# Nanobody variants against a DUF3227 domain-containing protein

The target was a DUF3227 domain-containing protein from a Candidatus Bathyarchaeota archaeon.

Target sequence: MKEEFEAIFEEAVDKGLSIIGSVSKEVILHFMSENYGVKKGSMGSDPSRIHEALMGILGDGARFAEKCILSALCELTGLEPITVKDKGFVEAIREIRRIYEEKRSRSPGI

Starting nanobody, numbered sequentially along the chain: EVQLVESGGGVVQPGGSLRLSCVASRITVRLSLMAWYRQTPGNQRDWLATINTDGSANYADSVKGRFTVSRDNAKNTVYLQMNSLRPEDTALYYCRDIRRDYWGQGTLVTVSS

In silico complex, binder last:
Amino acid sequence: MKEEFEAIFEEAVDKGLSIIGSVSKEVILHFMSENYGVKKGSMGSDPSRIHEALMGILGDGARFAEKCILSALCELTGLEPITVKDKGFVEAIREIRRIYEEKRSRSPGI
Amino acid sequence: EVQLVESGGGVVQPGGSLRLSCVASRITVRLSLMAWYRQTPGNQRDWLATINTDGSANYADSVKGRFTVSRDNAKNTVYLQMNSLRPEDTALYYCRDIRRDYWGQGTLVTVSS
Repeated sequence: MKEEFEAIFEEAVDKGLSIIGSVSKEVILHFMSENYGVKKGSMGSDPSRIHEALMGILGDGARFAEKCILSALCELTGLEPITVKDKGFVEAIREIRRIYEEKRSRSPGI
Repeated sequence: EVQLVESGGGVVQPGGSLRLSCVASRITVRLSLMAWYRQTPGNQRDWLATINTDGSANYADSVKGRFTVSRDNAKNTVYLQMNSLRPEDTALYYCRDIRRDYWGQGTLVTVSS
């Protein structure tokens, strides 16, 4: 895994899907891997592919799964849920990443 | 307030090993997303490894295969086992509670012949 945020986001996917149920999580992760090429170790790099996979696997249920993932991501990064109010899944993740990486990305003199 | 105290740093020859410890207070490491970083003068703190709440771990490519993060929940402690150390690993090493953004004071690792 090349970047810190990708590791955090992958954990957020795991925690968010666990809220739905541990058996459901394992089934969803299986189909994400087999049918969409979204695998542990690399899934944190492609939020758009995860969105596509959740929509394909869960249909209307994808919105709830995505809310669970975003809630977990905010919890893990210490950000308030209002940070991503009224944003789509991919846009929300990009915004959280931007804020998180700016906090981490201090140079001498800032 | 959360306190994180790193220890186990020291001077070691190239190819050697060290185990760093991070003892936490006022949080439960089992329920926290904990991570290790290192810093050289004039640079950002580089991420090395994260240990997830379920005990699984993620590693930066630069240390994968050489470093292992683990924890002992009964001691409320996170470890970093560092093997095959190189001069480039010389740095101040920190643990962090990611959610709360609390850092330890760091422990110095020097790898030199």

All structures and binding outcomes here are computed predictions, with no measurements behind them.

## L31->M, N52->S, S56->R, R100->N

In the binder's CDR2, N52 lay against target E11, while S56 had no lasting contact, nor did L31 (CDR1) or R100 (CDR3). Relative to the starting sequence, predicted affinity rose sharply.

S52 stayed against E11, and R56 formed salt bridges with target E11 and D14, despite approaching target K25. Binder D54 no longer sat near those two acids. M31 and N100 made no steady contact. Better charge matching probably helped, though no edit was isolated. This variant became the parent sequence.

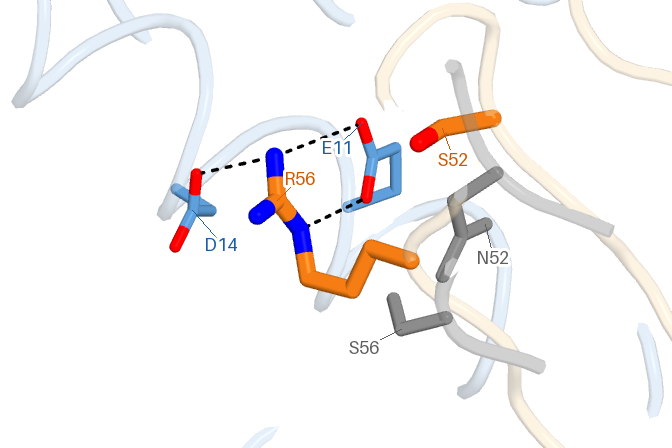
S56->R and N52->S beside target E11 and D14, with old side chains gray, new ones orange and target residues blue. Here and below, any dashes link polar atoms that lie close in one sampled model; a bond that most other predictions lack is treated as absent in the text.

## R56->Y, Y59->D, R96->S, I98->Y

Binder R56 bridged target E11 and D14, and Y59 grazed target K2. In CDR3, R96 paired with target E4 and hydrogen-bonded to target Y100, while I98 rested on target I8 and Y100. When these edits entered the parent sequence, predicted binding declined steeply.

No reliable pose emerged. Removing two arginines that faced acids was a plausible cause.

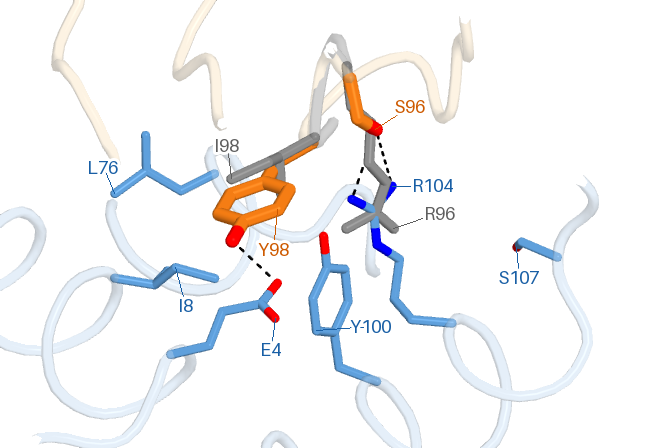
I98->Y and R96->S with target E4, I8 and Y100.

## S32->K, L33->F, D54->R, I98->F

Binder L33 (CDR1) touched target I8 and L76, next to I98 on target I8 and Y100. S32 and D54 had no stable partners. Against the parent sequence, the prediction was much weaker binding.

The pose shifted. F33 added target E11, F98 lost Y100, R56 traded target D14 for E10, and R54 approached the like-charged target K25. Two aromatic rings may have been too bulky for this hydrophobic patch.

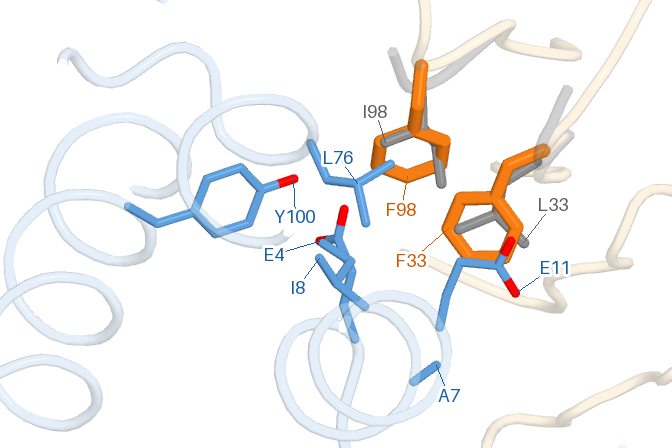
I98->F and L33->F near target I8, L76 and Y100, with the old binder laid onto the new pose.

## R56->G, N58->Y, R99->K

Binder R56 held its two salt bridges, N58 (CDR2) hydrogen-bonded to target K2 and touched A7, and R99 (CDR3) skimmed target E75 to G78. In silico, affinity was on par with the parent sequence.

G56 lost both bridges, but Y58 spread across target M1, A7, E10 and E11, hydrogen-bonding to E11, and K99 paired with target E75. Gains apparently offset losses. The parent sequence was kept.

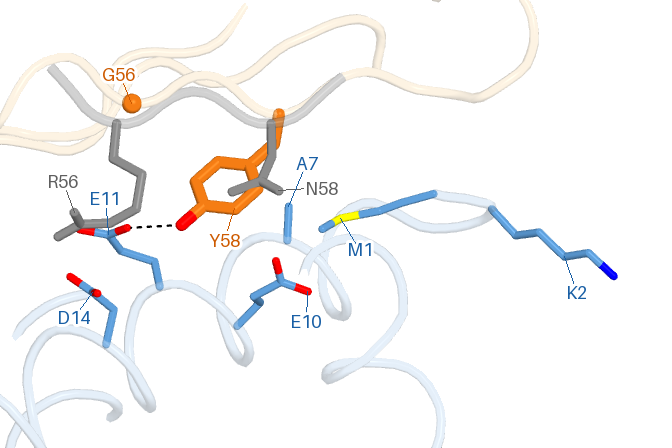
N58->Y and R56->G with target A7, E10, E11 and D14.

## D54->G, N58->H, D101->S

Binder D54 had no steady contact, N58 met target K2 and A7, and D101 (CDR3) hydrogen-bonded to target S107. With these edits, the modelled complex seemed more tightly bound.

H58 hydrogen-bonded to both target K2 and E11 and lay against A7 and E10. Binder L33 gained target E11, I98 gained L76, and R99 settled on G78. G54 made no contact and S101 hardly any. Histidine's wider reach likely contributed, as might shedding two negative charges near a largely acidic site. This became the new parent sequence.

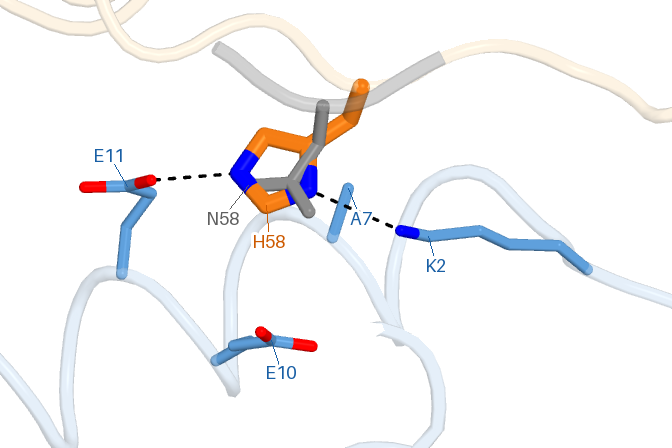
N58->H with target K2, A7, E10 and E11.

## A57->T, H58->N, R99->K, S101->D

Binder H58 linked target K2 and E11, R99 rested on target G78, S101 brushed target K103, R106 and S107, and A57 had no partner. Relative to the parent sequence, predicted affinity was lowered.

N58 kept K2 and A7 but lost E10 and E11. K99 touched target E75, and T57 and D101 offered little. Binder L33 and I98 also lost their added contacts, so partly undoing the previous edits probably explained the decline.

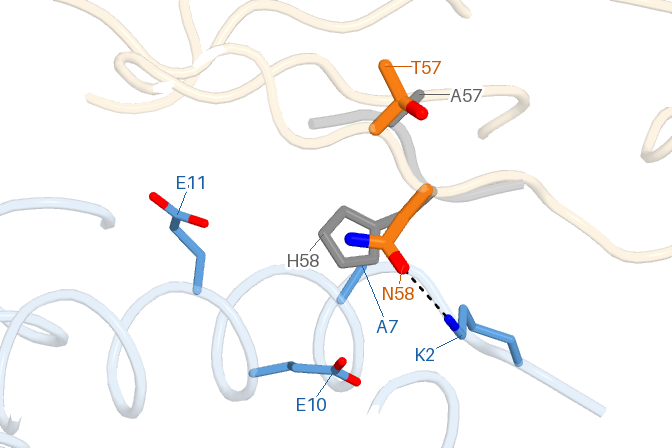
H58->N and A57->T near target K2, A7, E10 and E11.

## R56->N, R99->A, Y102->N

Binder R56 paired with target E11 and D14, R99 touched target G78, and Y102 (CDR3) had no steady contact. When these edits were introduced, computed binding declined.

N56 only grazed E11, and H58 lost its hydrogen bond to target K2. New backbone hydrogen bonds, from A99 to target L76 and Y59 to target M1, apparently could not repay the lost salt bridges.

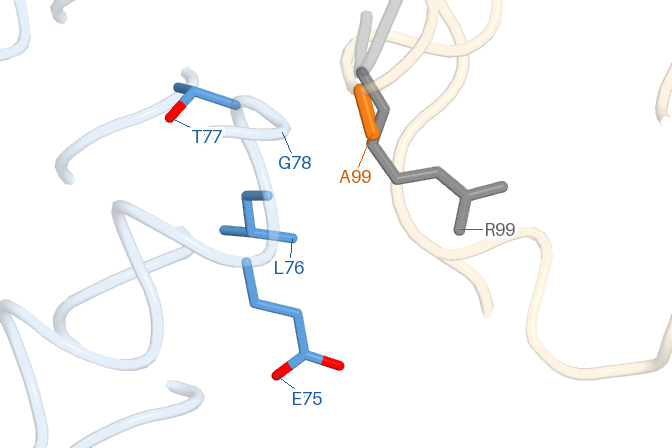
R99->A beside target E75 to G78.

## A35->S, R56->P, R99->S, Y102->F

Binder A35 (CDR1) lightly touched target E4, R56 bridged E11 and D14, R99 met G78, and Y102 was unengaged. Compared with the parent sequence, this variant was predicted to be far weaker.

It could not be placed reliably. Proline removed a positive charge and may also have distorted CDR2.

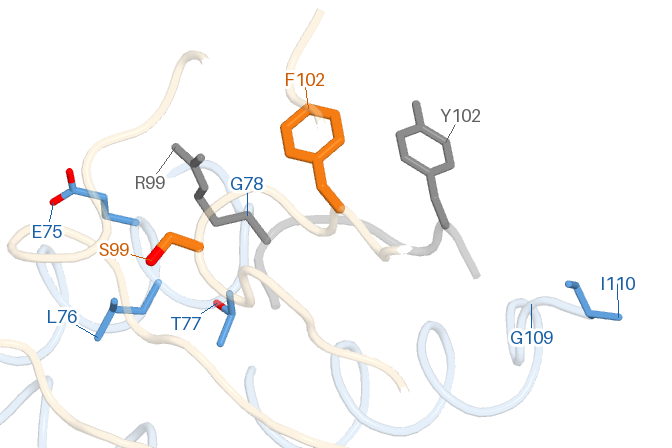
R99->S and Y102->F with target E75 to G78, G109 and I110.

## L33->Y, S52->L, I98->L

Binder L33 and I98 shared target I8 and L76, while S52 sat against target E11. In silico, affinity fell far below that of the parent sequence.

The binding geometry was unresolved. Larger side chains at 33 and 52, together with altered branching at 98, may have spoiled a close fit.

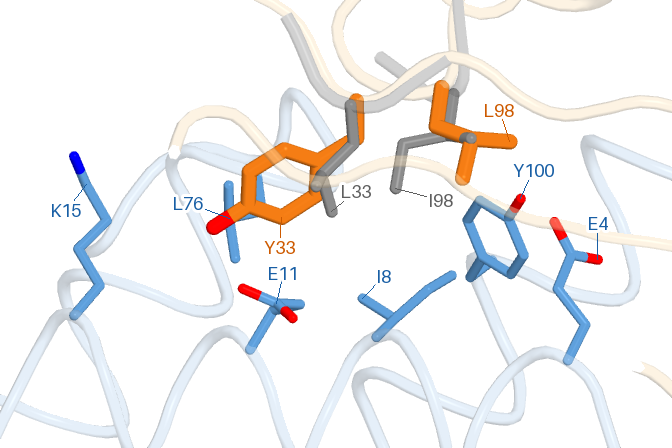
I98->L and L33->Y near target I8, E11 and L76, laid onto the earlier pose.

## L33->E, S52->N, R96->K, R99->V

Binder L33 covered target I8, E11 and L76, S52 touched E11, R96 held E4 and Y100, and R99 met G78. With these edits, the modelled complex seemed far more loosely bound.

No dependable pose was found. Glutamate at 33 would put a negative charge beside hydrophobic residues and another acid, a likely mismatch.

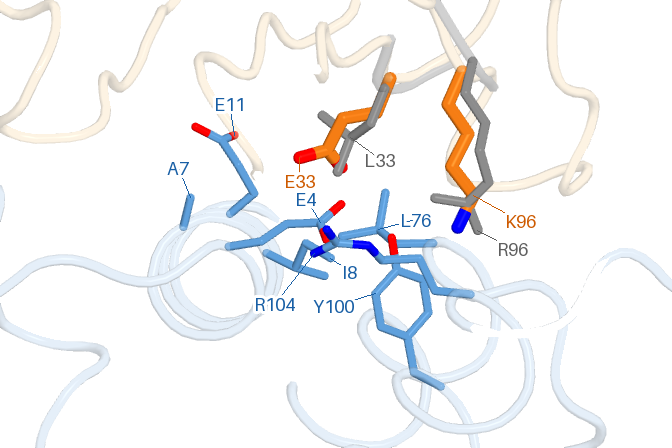
R96->K and L33->E near target E4, I8, L76 and Y100, laid onto the earlier pose.

## L33->R, S52->G, R56->Y, I98->L

Binder L33 and I98 covered the target's I8/L76 patch, while S52 and R56 faced target E11. Relative to the parent sequence, expected affinity was greatly lowered.

The placement was uncertain. Arginine at 33 probably suited the nonpolar patch poorly, and Y56 could form no salt bridges.

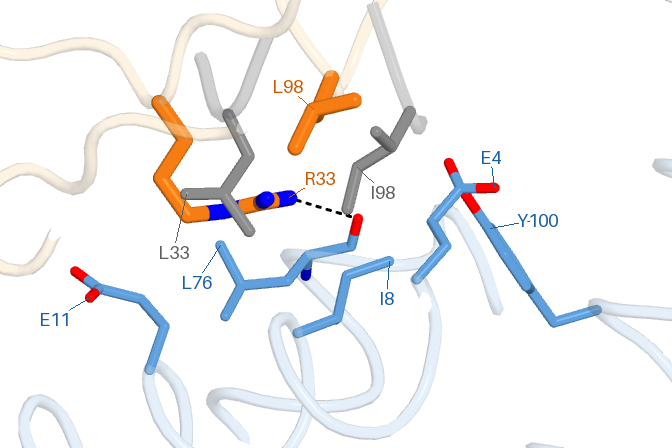
L33->R and I98->L with target I8, E11, L76 and Y100.

## H58->N, I98->T, R99->N, S101->D

Binder H58 bonded to target K2 and E11, I98 touched I8, L76 and Y100, R99 met G78, and S101 skimmed the target's tail. When these edits were made, predicted binding dropped heavily.

No trustworthy pose resulted. The reversions at 58 and 101 had accompanied a milder decline earlier, suggesting an extra cost from polar T98 or uncharged N99.

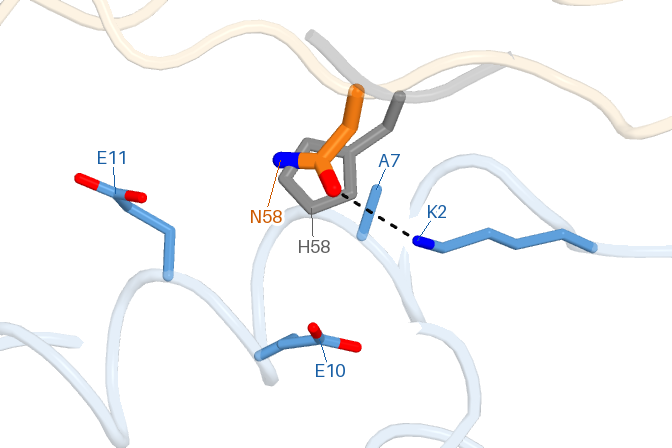
H58->N with target K2, A7, E10 and E11.

## S52->L, Y59->M, Y102->R

Binder S52 touched target E11, Y59 grazed target K2, and Y102 had no partner. Against the parent sequence, modelled binding was much weaker.

L52 reached target A7, I8 and E11, but the pose moved and framework Y37 lost its hydrogen bond to target E4. M59 and R102 made no steady contact. Leucine may have gained its contacts by wedging the binder out of position.

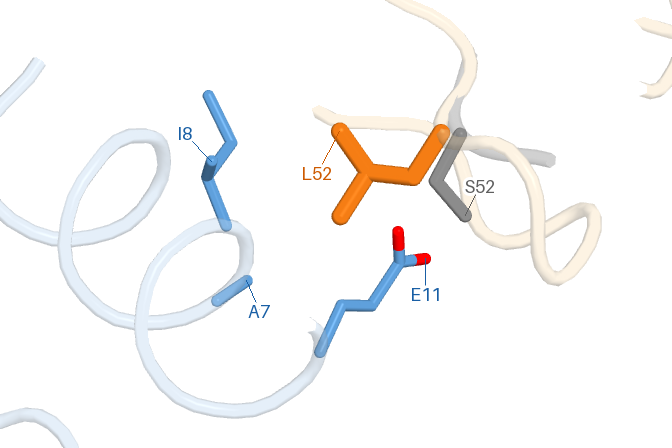
S52->L with target A7, I8 and E11, with the old binder laid onto the new pose.

## R56->K, H58->G, R99->L, S101->G

Binder R56 and H58 both engaged target E11, R99 touched G78, and S101 brushed the target's tail. In silico, affinity declined drastically relative to the parent sequence.

The complex had no well-defined arrangement. Lysine preserved the charge at 56, but glycine removed the whole side chain at 58, possibly the greater loss.

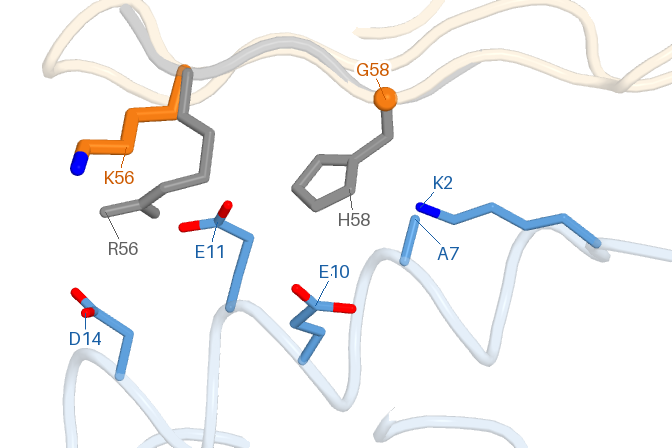
H58->G and R56->K near target K2, E11 and D14, laid onto the earlier pose.

## R56->I, R96->K, R99->H, S101->N

Binder R56 and R96 supplied salt bridges to target E11, D14 and E4, while R99 and S101 lay at the interface's edge. With these edits, the predicted complex seemed much looser.

No pose was convincing. Isoleucine cannot pair with acids, and lysine may not reproduce arginine's simultaneous hold on target E4 and Y100.

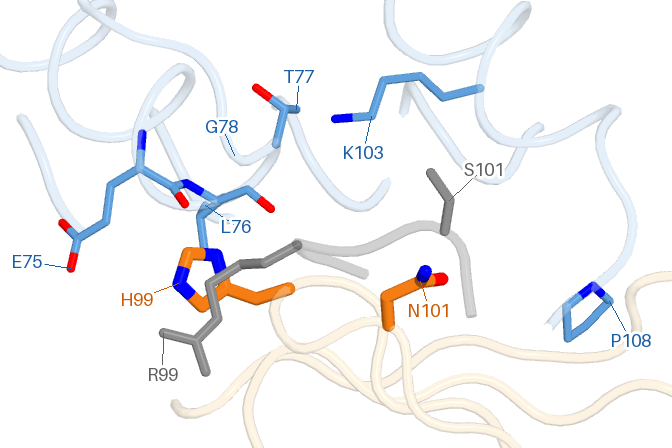
R99->H and S101->N with target E75 to G78 and K103.

## R56->S, H58->N, S101->D

Binder R56 bridged target E11 and D14, H58 bonded to K2 and E11, and S101 barely reached the target. Relative to the parent sequence, computed affinity was lowered.

S56 just brushed E11, N58 retained only K2 and A7, and D101 grazed target K103. A reduced hold on the acidic helix was the likely reason.

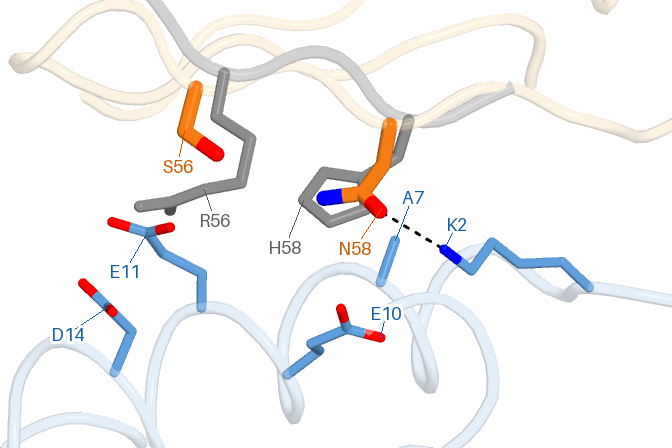
H58->N and R56->S with target K2, E10, E11 and D14.

## I98->V, R99->L, Y102->V

Binder I98 touched target I8, L76 and Y100, R99 rested on G78, and Y102 lacked a partner. When these edits were introduced, predicted binding declined.

V98 kept only target Y100, L99 skimmed target E75 to G78, and V102 made no steady contact. Valine, one carbon shorter, seemed too small to span the hydrophobic patch.

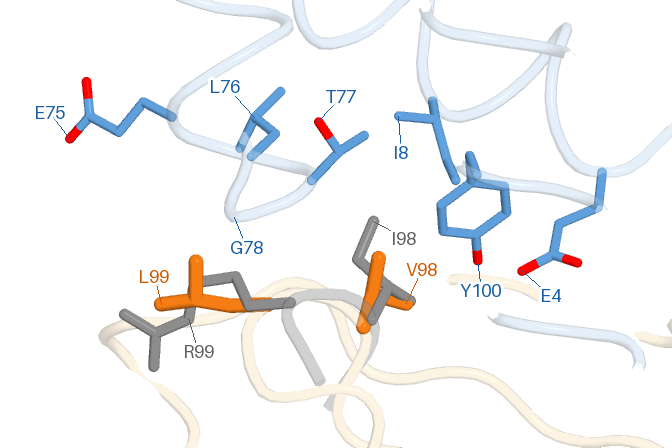
I98->V and R99->L with target I8, L76, G78 and Y100.

## R56->S, H58->N, R99->N

Binder R56 and H58 gripped the helix around target E11, and R99 touched target G78. Compared with the parent sequence, the prediction was far weaker binding.

The pose was unreliable. The same CDR2 edits had fared less badly with R99 retained and D101 present, so R99 may have mattered more than its modest contact suggested.

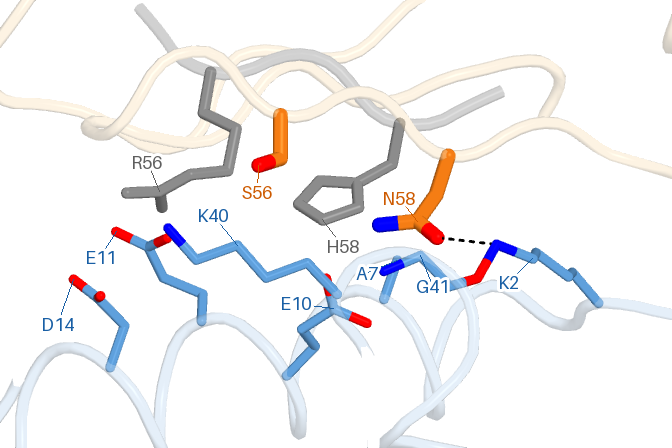
H58->N and R56->S with target K2, E10, E11 and D14.

## A35->V, R96->L, R99->L, Y102->E

Binder A35 grazed target E4, R96 bonded to E4 and Y100, R99 met G78, and Y102 was unengaged. In silico, affinity fell steeply from the parent sequence.

No credible pose appeared. Leucine at 96 would deprive E4 of its positive partner, and the added glutamate may have worsened the charge match.

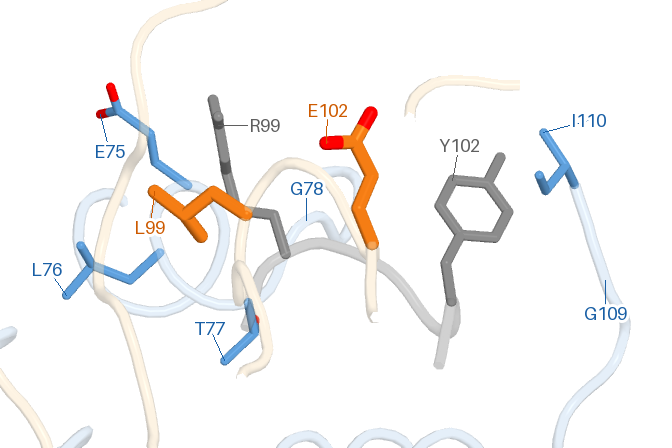
R99->L and Y102->E near target E75 to G78, laid onto the earlier pose.

## What this target wants from a binder

The best design carried L31->M, N52->S, S56->R and R100->N, followed by D54->G, N58->H and D101->S. It had a confidently modelled interface and was predicted to bind far better than the start.

Final sequence: EVQLVESGGGVVQPGGSLRLSCVASRITVRMSLMAWYRQTPGNQRDWLATISTGGRAHYADSVKGRFTVSRDNAKNTVYLQMNSLRPEDTALYYCRDIRNSYWGQGTLVTVSS

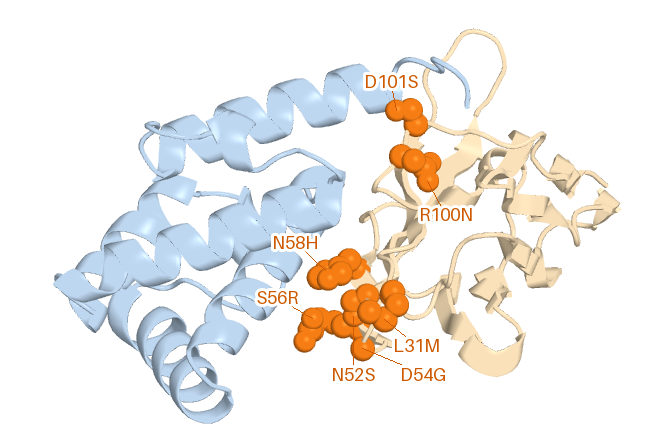
The final complex, with the target pale blue, the binder pale orange and the side chains changed from the start as orange spheres.

The predictions favored positive and hydrogen-bonding side chains along the target's acidic helix: binder R96 for target E4 and Y100, R56 for E11 and D14, and H58 for K2 and E11. Losing R56 was tolerated only in a variant that also introduced Y58 and K99.

They also favored medium-sized aliphatic residues, binder L33 and I98, over target I8 and L76, a small residue at 52, and arginine or perhaps lysine at 99. The unedited framework residues Y37, R45 and W47 supported the interface at target E4, R104 and the N-terminus.

Because edits always came in groups, individual effects remained inferences. The predictions argued against rings or charges at 33, bulkier, shorter or polar residues at 98, leucine at 52, replacing R96, and weakening 56 and 58 together.